The surface this binder covers belongs to an acyl-CoA thioesterase from Bacteria, an enzyme of the family that splits acyl-CoA into a free acid and coenzyme A. It is mostly helical and rich in small and greasy side chains, with a loop along one side and charged residues around the rim. The binder is an 83-residue minibinder whose three helices lie against this face. Everything below, structures and outcomes alike, is computed: each outcome is a predicted change in binding that nobody has measured.

Target sequence: MGLRRLGAGPRTQLLAALQPMATPYRHTIRVRYGEVDKQGVVFNAHYMAYMDDALENWLLGIREVRAKLGWEMMLRRTTIDFLGSVTDGDLLDIDLAIRHWGRTSWSLGYRGSHEGRLIFSAEVLYVSVHAPEYTKMETPAEIRAYMGPETDLDGAPV
Starting binder sequence: SEREREQRARRREARRELEAALSSMTASEAADGLEEVLETFLLMRKGADPERKVEVGIIVEELAYLRGLYERKRARDDAATGR

Predicted starting complex, target first:
């Protein structure tokens, strides 16, 4: 049985056929002295900043398209599982990929590891908005193509 | 070299996926769609770091080649219908 494309216009079909960036995307940080608490581990709130930095670094690759589209995002919900700990000087590898695509909403899965050991796992729900009015918008096909297909990080090697 | 083999594989993959999507389109639909998508990928390449420029560049080259092909096909189809 052959595959048939339904309902999509030519631009959308062609964008869906391409994946310009490999996924998952990896961003690596070195934990800083100021991020470690009295117990010698990263204070949990800093993991939010690490994830934000990882996403913004990934989005640098589409910055011109993002600006042309007026596309922005607003964070709606974060769920984090803390599975291990790191201290100052450790390298933390943060993998991220789309967990789920909705029409205006989308979620990223994040996975942090140190020397192959899991440190945290997270899912963050975002909503696409159009700047400067910050009204909800359907996520553009260009963004969907850049960020790629739904990927399950939970079972993948680190 | 291994890098060259990987780039050739990436190019073949892009061509295969694009041709599959194009197989269901008229020459006019394909030419217009390829133009729009090429513009998007040129913007991506402009903003990308050096490593990403290479990867996006492979796709840009394939899009440009196919756009030229379908522009010529559209021109032949228009001539045949008296347009």
């Amino acid at each position: 049985m052959g595959l048939r494309r339904l309902g999509a216009g030519p631009r959308t079909q062609l964008l869906a056929a391409l994946q310009p960036m490999a996924t998952p995307y990896r961003h690596t940080i070195r934990v800083r002295y100021g991020e470690v608490d009295k117990q010698g581990v990263v204070f949990n709130a800093h993991y939010m900043a690490y994830m934000d930095d990882a996403l913004e670094n990934w989005l640098l690759g589409i910055r011109e398209v993002r600006a042309k589209l007026g596309w922005e995002m607003m964070l709606r919900r974060t769920t984090i599982d803390f599975l291990g700990s790191v201290t100052d000087g450790d390298l933390l590898d943060i993998d991220l990929a789309i967990r789920h695509w909705g029409r205006t909403s989308w979620s990223l899965g994040y996975r942090g590891s140190h020397e192959g050991r899991l440190i945290f796992s997270a899912e963050v729900l975002y909503v696409s908005v159009h700047a400067p009015e910050y009204t909800k918008m359907e996520t553009p096909a260009e963004i969907r193509a850049y960020m790629g297909p739904e990927t399950d990080l939970d079972g993948a090697p680190v | 070299s291994e890098r060259e083999r990987e780039q050739r594989a990436r190019r073949r993959e892009a061509r295969r996926e694009l041709e599959a999507a194009l197989s269901s389109m008229t020459a006019s639909e394909a030419a217009d769609g390829l133009e729009e998508v090429l513009e998007t990928f040129l913007l991506m390449r402009k903003g990308a770091d050096p490593e990403r420029k290479v990867e996006v560049g492979i796709i840009v080259e394939e899009l440009a080649y196919l756009r030229g092909l379908y522009e010529r096909k559209r021109a032949r189809d228009d001539a045949a219908t008296g347009r």

In the starting model, helix 1 of the binder runs along the target helix that carries Leu14, Ala17 and Leu18, touching it through Glu17, Leu18 and Leu22. Met25, in the loop that follows, rests on target Pro10, Gln13 and Leu14. On helix 2, Glu36 forms a salt bridge with target Arg11, Phe41 packs against Leu18 and Pro20, and Met44 reaches Pro20, Ile62 and Tyr146. Helix 3 contributes Arg52, near target Met21 and Tyr25, and Ile59 and Leu63 against target Leu18.

Each design below changes the reference, meaning the best binder so far. At first that is the starting sequence.

## Design 1: Glu17Asn

Binder Glu17, on helix 1, lies against target Ala17. The mutation swaps its charged side chain for a shorter, neutral amide. The model sees no real difference in binding, so the reference keeps Glu17. Asn17 still packs on Ala17 and adds a hydrogen bond to that residue's backbone. The extra bond brings no visible predicted gain, and the contacts do not say why.

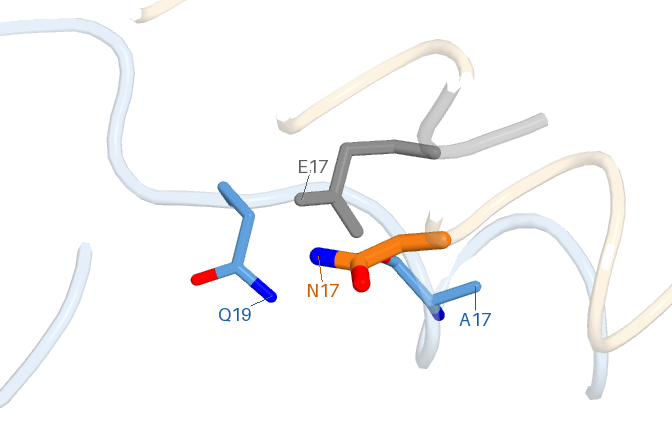
Close-up of Glu17Asn, with the old side chain in gray, the new one in orange and target Ala17 and Gln19 in blue. In every panel, a dashed line is a polar contact in that particular model; the discussion ignores those that don't recur across predictions.

## Design 2: Met44Ile

Met44, on helix 2, packs against target Pro20, Ile62 and Tyr146. The mutation replaces a long, flexible hydrophobic side chain with a more compact one. This design outperforms the reference in silico by a wide margin, and Ile44 is carried forward. Ile44 gives up Pro20 but keeps Ile62 and Tyr146, while on helix 1 Arg10, Glu13 and Ala14 gain contacts with target Ala22, Pro20 and Met21. A compact nonpolar side chain probably suits this greasy patch.

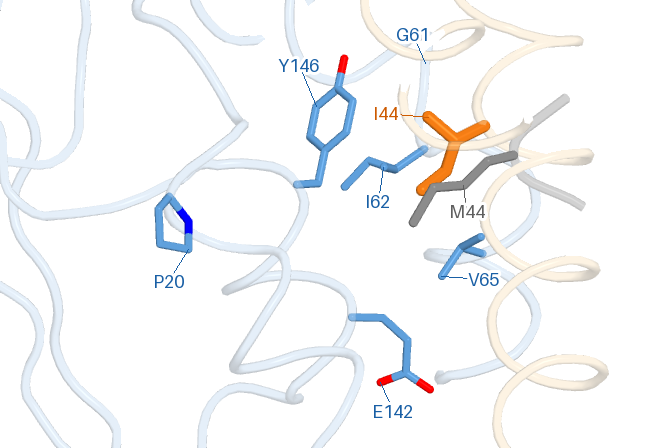
Close-up of Met44Ile beside target Pro20, Ile62 and Tyr146.

## Design 3: Arg10Phe

In the new reference, Arg10 on helix 1 touches target Pro20 and Thr23 and hydrogen-bonds to the backbone of Ala22. The mutation trades its positive charge for an aromatic ring. By the model, the result is more likely to bind, a clear gain, and Phe10 joins the reference. Phe10 now packs on target Met21, as does its neighbor Glu13. Some polar contacts with the loop are lost, including one from Glu55 to Thr23. The likely benefit is a nonpolar ring against a nonpolar side chain.

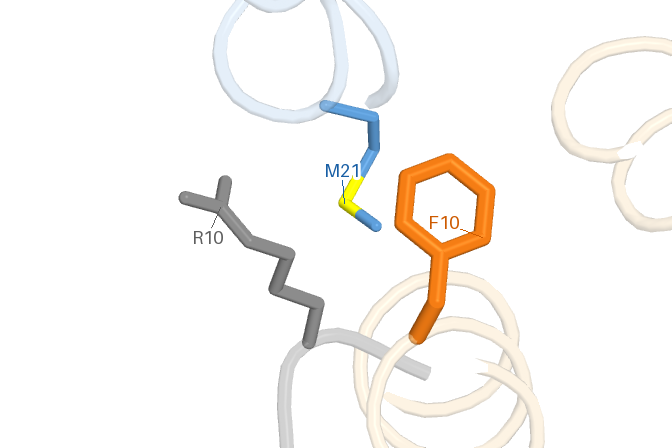
Close-up of Arg10Phe at target Met21, with the old binder laid onto the new pose.

## Design 4: Leu18Phe

Binder Leu18 sits midway along helix 1 and packs against target Leu18. The mutation puts a bulkier aromatic ring in its place. A large predicted loss follows, and the reference stands. Phe18 still meets target Leu18, but binder Leu63 no longer does, and Arg52 loses its hold on Thr23 and Tyr25. The larger ring may be crowding out its neighbors.

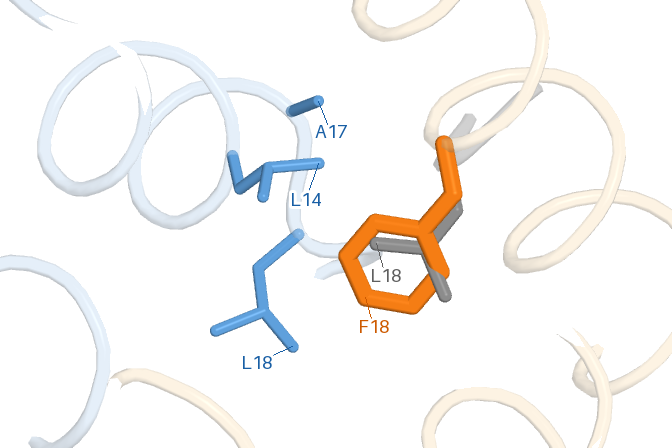
Close-up of Leu18Phe against target Leu14, Ala17 and Leu18.

## Design 5: Arg52Gln

Arg52, on helix 3, hydrogen-bonds to the backbone of target Thr23 and packs on Tyr25. Gln is shorter and carries no charge. The design falls far behind the reference in silico, so Arg52 stays. Gln52 shifts to target Met21, while Phe10 and Glu13 lose that residue and Lys46 loses its salt bridge with target Glu64. New contacts appear elsewhere, among them a hydrogen bond from the backbone of Gly47 to Arg63, without rescuing the prediction. The shorter side chain probably cannot span what Arg reaches.

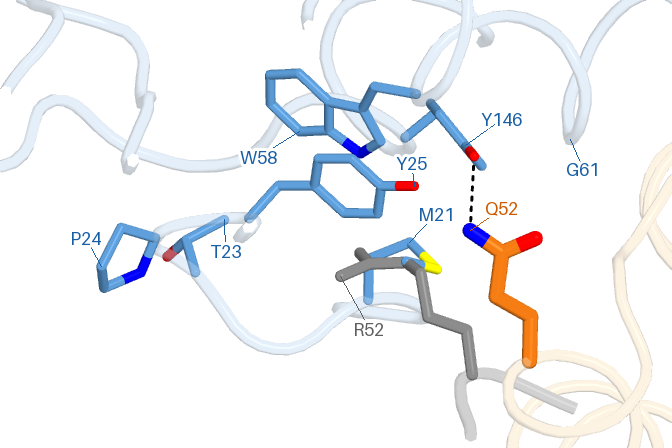
Close-up of Arg52Gln near target Met21, Thr23 and Tyr25.

## Design 6: Glu13Asp with Arg52Gln

This pair repeats the mutation at Arg52 and also shortens Glu13, the helix 1 residue that packs on target Met21. By the model it is much less likely to bind than the reference, which is unchanged. Asp13 makes no lasting contact with the target, Gln52 again turns to Met21, and Phe10 loses its place there. Since Arg52Gln alone brings a similarly large predicted loss, the pair says little about Asp13.

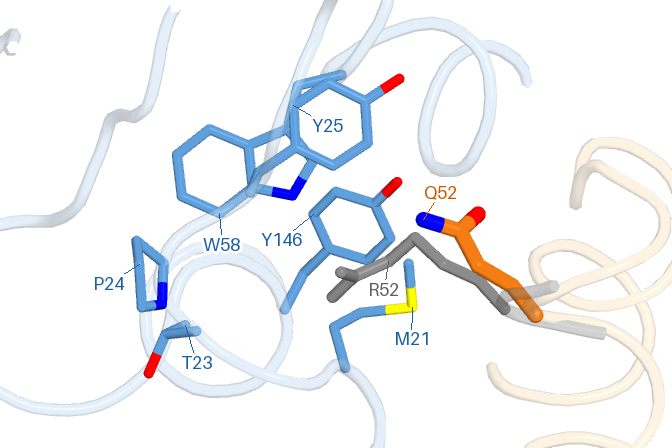
Close-up of the Arg52Gln change in this pair, near target Met21, Thr23 and Tyr25.

## Design 7: Val54Ile

Val54 is on helix 3 but has no lasting contact with the target. The mutation only enlarges a nonpolar side chain. Predicted binding is essentially level with the reference, which keeps Val54. Ile54 does not reach the target either, and although Arg52 loses its packing on Tyr25, the prediction hardly moves. A small change at a residue that does not touch the target would be expected to matter little.

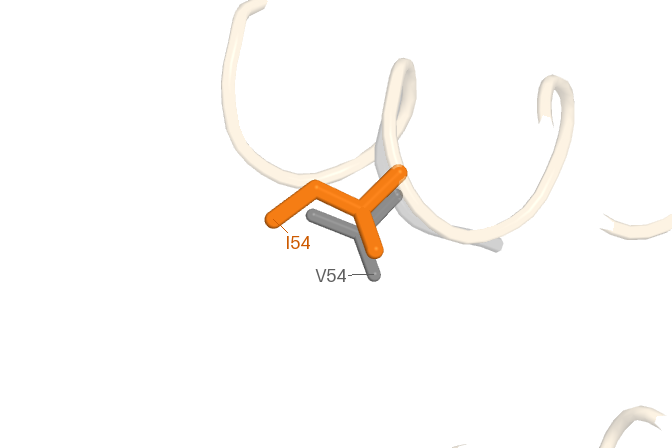
Close-up of Val54Ile, with no target residue near enough to be drawn.

## Design 8: Glu13Ile with Glu17Asp

Both mutations fall on helix 1, where Glu13 packs on target Met21 and binder Glu17 on target Ala17. One swaps charge for a nonpolar side chain; the other keeps the charge on a shorter one. Together they underperform the reference badly in silico and are dropped. Ile13 finds no steady partner, while Asp17 stays on Ala17. Phe10 loses Met21, Leu63 loses target Leu18, and Arg52 and Glu55 turn toward Ala22. Which mutation does the damage cannot be told from the pair.

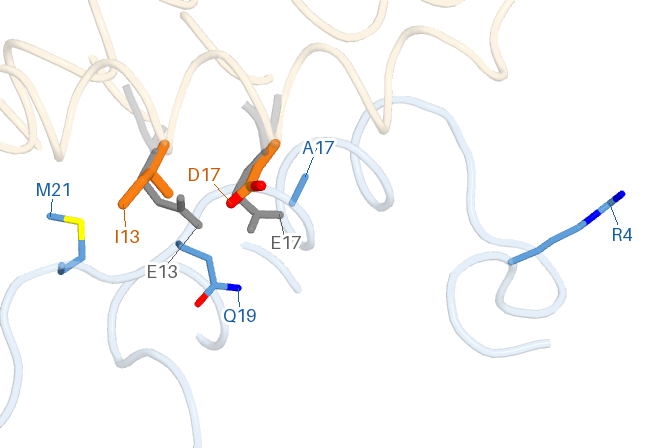
Close-up of Glu13Ile and Glu17Asp near target Ala17, Gln19 and Met21.

## Design 9: Ile44Thr with Glu55Asp

Ile44 packs on target Ile62 and Tyr146, whereas Glu55, on helix 3, only grazes Thr23. The first mutation adds polarity in a greasy spot, and the second shortens an acid. The model predicts a large loss, and the reference is kept. It also gives no reliable placement of the binder, so there are no new contacts to interpret. The polar hydroxyl of Thr44 may be unwelcome beside Ile62, but Asp55 could share the blame.

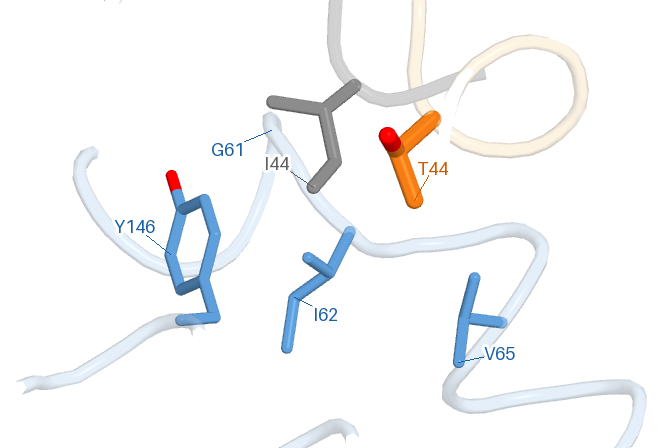
Close-up of Ile44Thr near target Ile62, Val65 and Tyr146.

## Design 10: Leu34Val

Leu34, on helix 2, packs on target Leu14. Val is also nonpolar, but smaller. Even so, this design is far less likely to bind than the reference, by the model, and Leu34 remains. Val34 only skims Leu14, and binder Leu63 comes away from target Leu18. The smaller side chain probably fills the space beside Leu14 less well.

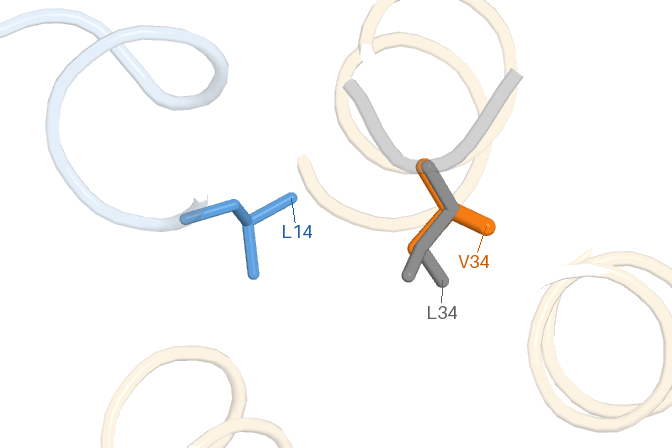
Close-up of Leu34Val at target Leu14.

## Design 11: Glu29Gln with Ile44Glu

Glu29, at the start of helix 2, packs on target Pro10, and Ile44 covers Ile62 and Tyr146. One mutation removes a charge; the other introduces one. The outcome is a steep predicted loss, and neither is adopted. Again the binder cannot be placed with confidence. A charged side chain in the greasy patch at position 44 is a plausible cause, though the effect of Gln29 is not separated.

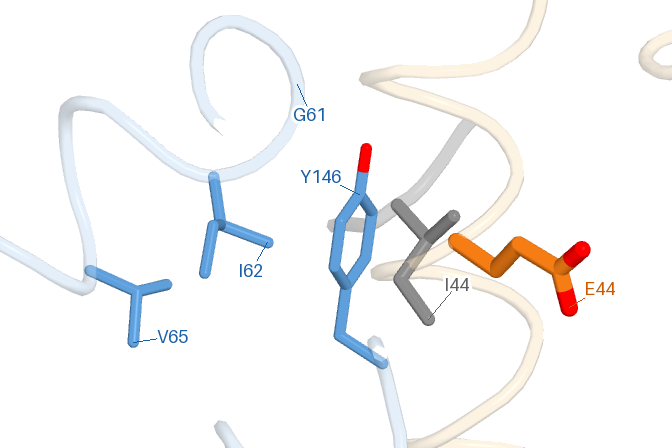
Close-up of Ile44Glu near target Ile62, Val65 and Tyr146.

## Design 12: Leu18Ile with Gly33Ser

Binder Leu18 packs on target Leu18, and Gly33, on helix 2, lies lightly against Pro10, Arg11 and Leu14. The pair reshapes one nonpolar side chain and adds a small polar one. In silico it trails the reference by a wide margin and is set aside. Ile18 touches target Leu14 as well as Leu18, Ser33 packs on Pro10, and Ser24 gains a hydrogen bond to Gln13. Against that, Glu17, Leu22 and Met25 lose contacts along the same target helix. The contacts do not show which mutation matters more.

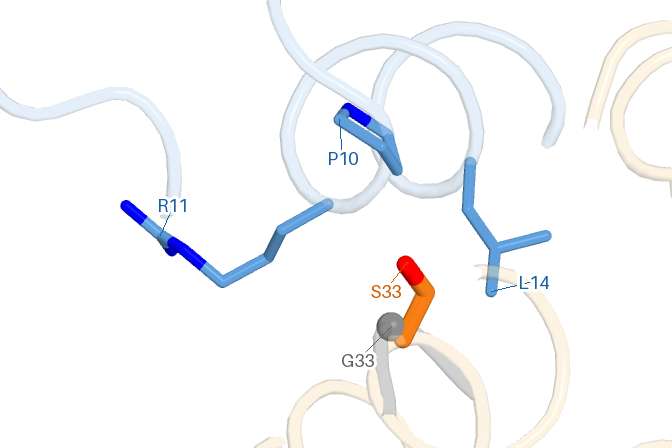
Close-up of Gly33Ser near target Pro10, Arg11 and Leu14.

## Design 13: Phe10Tyr

Phe10 packs on target Met21. Tyr keeps the ring and adds a polar hydroxyl. The model rates this design far below the reference, so Phe10 stays. Tyr10 actually touches more of the target, packing on Gln19, Pro20 and Met21 and hydrogen-bonding to the backbone of Gln19. Meanwhile Glu13 loses Met21, Arg52 its bond to Thr23, and Leu63 its contact with target Leu18. The added polarity may favor a placement that costs the other helices.

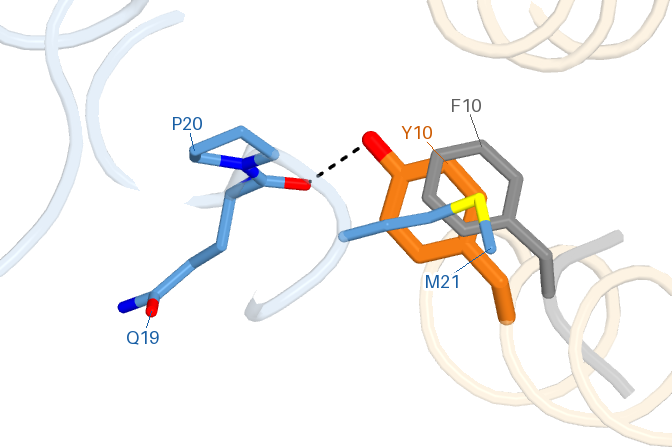
Close-up of Phe10Tyr near target Gln19, Pro20 and Met21.

## Design 14: Glu29Ala with Ile59Glu

Glu29 packs on target Pro10, and Ile59, on helix 3, on target Leu18. The pair removes one acid and places another where a nonpolar side chain was. Predicted binding drops sharply, and the reference holds. No trustworthy placement emerges. A charge facing Leu18 is a likely problem, but Ala29 has not been tested apart from it.

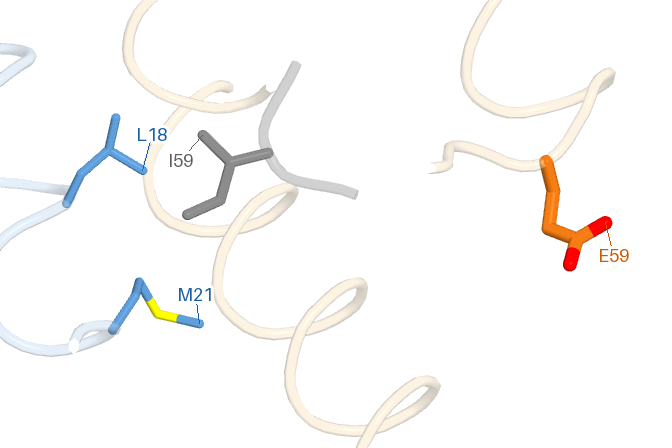
Close-up of Ile59Glu near target Leu18 and Met21, with the variant laid onto the earlier design's pose.

## Design 15: Glu17Trp

Binder Glu17 packs on target Ala17. Trp brings a large aromatic side chain to the same spot. The design is much less likely to bind than the reference, by the model, and is not kept. Trp17 covers both Ala17 and Pro20, yet Arg52 loses its hydrogen bond to Thr23 and Leu63 its contact with target Leu18. The sheer size of Trp probably disturbs the fit around it.

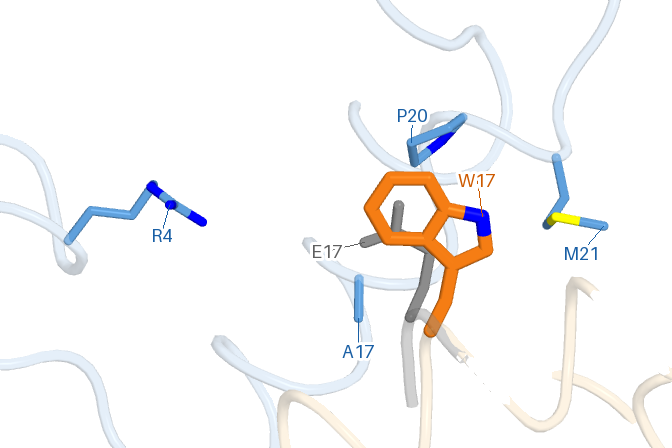
Close-up of Glu17Trp near target Ala17, Pro20 and Met21.

## Design 16: Glu17Asn with Glu55Arg

Asn17 returns, now in a changed reference and joined by a charge reversal at Glu55, which only grazes target Thr23. The pair outperforms the reference in silico by a clear margin, and both mutations are carried forward. Asn17 packs on target Ala17 and hydrogen-bonds to its backbone, while Arg55 lightly touches Met21 and Thr23. Asn17 alone makes no real difference in the starting binder, which hints at a role for Arg55, but the pair does not isolate it.

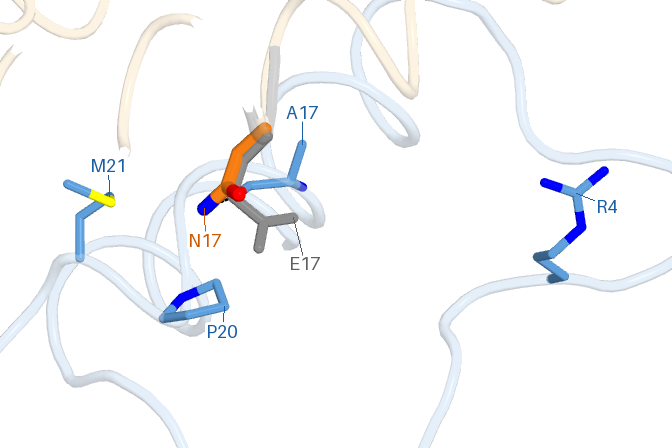
Close-up of Glu17Asn in this pair, near target Ala17, Pro20 and Met21.

## Design 17: Leu18Val with Leu22Met

Binder Leu18 packs on target Leu18, and Leu22, one turn further along helix 1, on Leu14. Both replacements are nonpolar, one smaller and one more flexible. A large predicted loss results, and the reference is retained. Val18 and Met22 keep their partners, and Phe41 gains Leu15, but Glu13 loses Met21 and Arg52 loses Tyr25. These modest shifts do not fully explain the size of the drop.

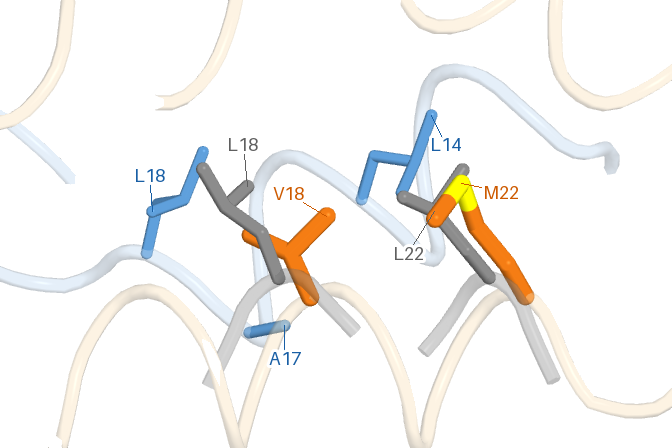
Close-up of Leu18Val and Leu22Met near target Leu14, Ala17 and Leu18.

## The final binder

The best design overall is the one with Arg10Phe, Glu17Asn, Met44Ile and Glu55Arg, and it is predicted to bind far better than the starting sequence.

Final binder sequence: SEREREQRAFRREARRNLEAALSSMTASEAADGLEEVLETFLLIRKGADPERKVRVGIIVEELAYLRGLYERKRARDDAATGR

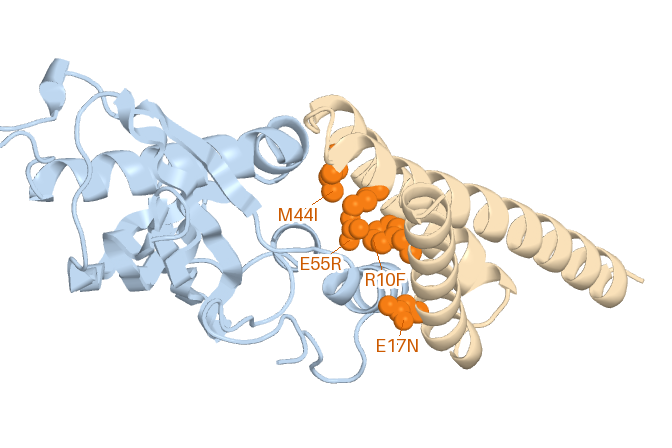
The whole final complex, with the target in pale blue, the binder in pale orange and the side chains that differ from the start as orange spheres.

## What this target wants from a binder

The predictions favor a nonpolar core. Position 44 does best with Ile against target Ile62 and Tyr146; Met is weaker there, and Thr and Glu appear only in pairs that fall far behind. Position 10 favors Phe on Met21 over both Arg and Tyr, so aromaticity alone is not enough.

Leu is the favored side chain at positions 18 and 34, facing target Leu18 and Leu14. Phe18 and Val34 each lose heavily alone; Ile18 and Val18 do so only in company. Ile59 and Leu22 look worth keeping, though their replacements were also tested only in pairs.

Among polar positions, Arg52 is the clearest to preserve, since Gln loses badly by itself. Position 17 accepts Glu or Asn but not bulky Trp, and Arg55 is promising but unproven on its own. Glu36, in its salt bridge with Arg11, was never varied, so its worth is untested.

The model's main warnings are against polar or charged side chains in the greasy patches, and against changes in bulk along helix 1. A new contact is no guarantee: Tyr10 and Trp17 each touch more of the target, yet both are predicted to bind far less well.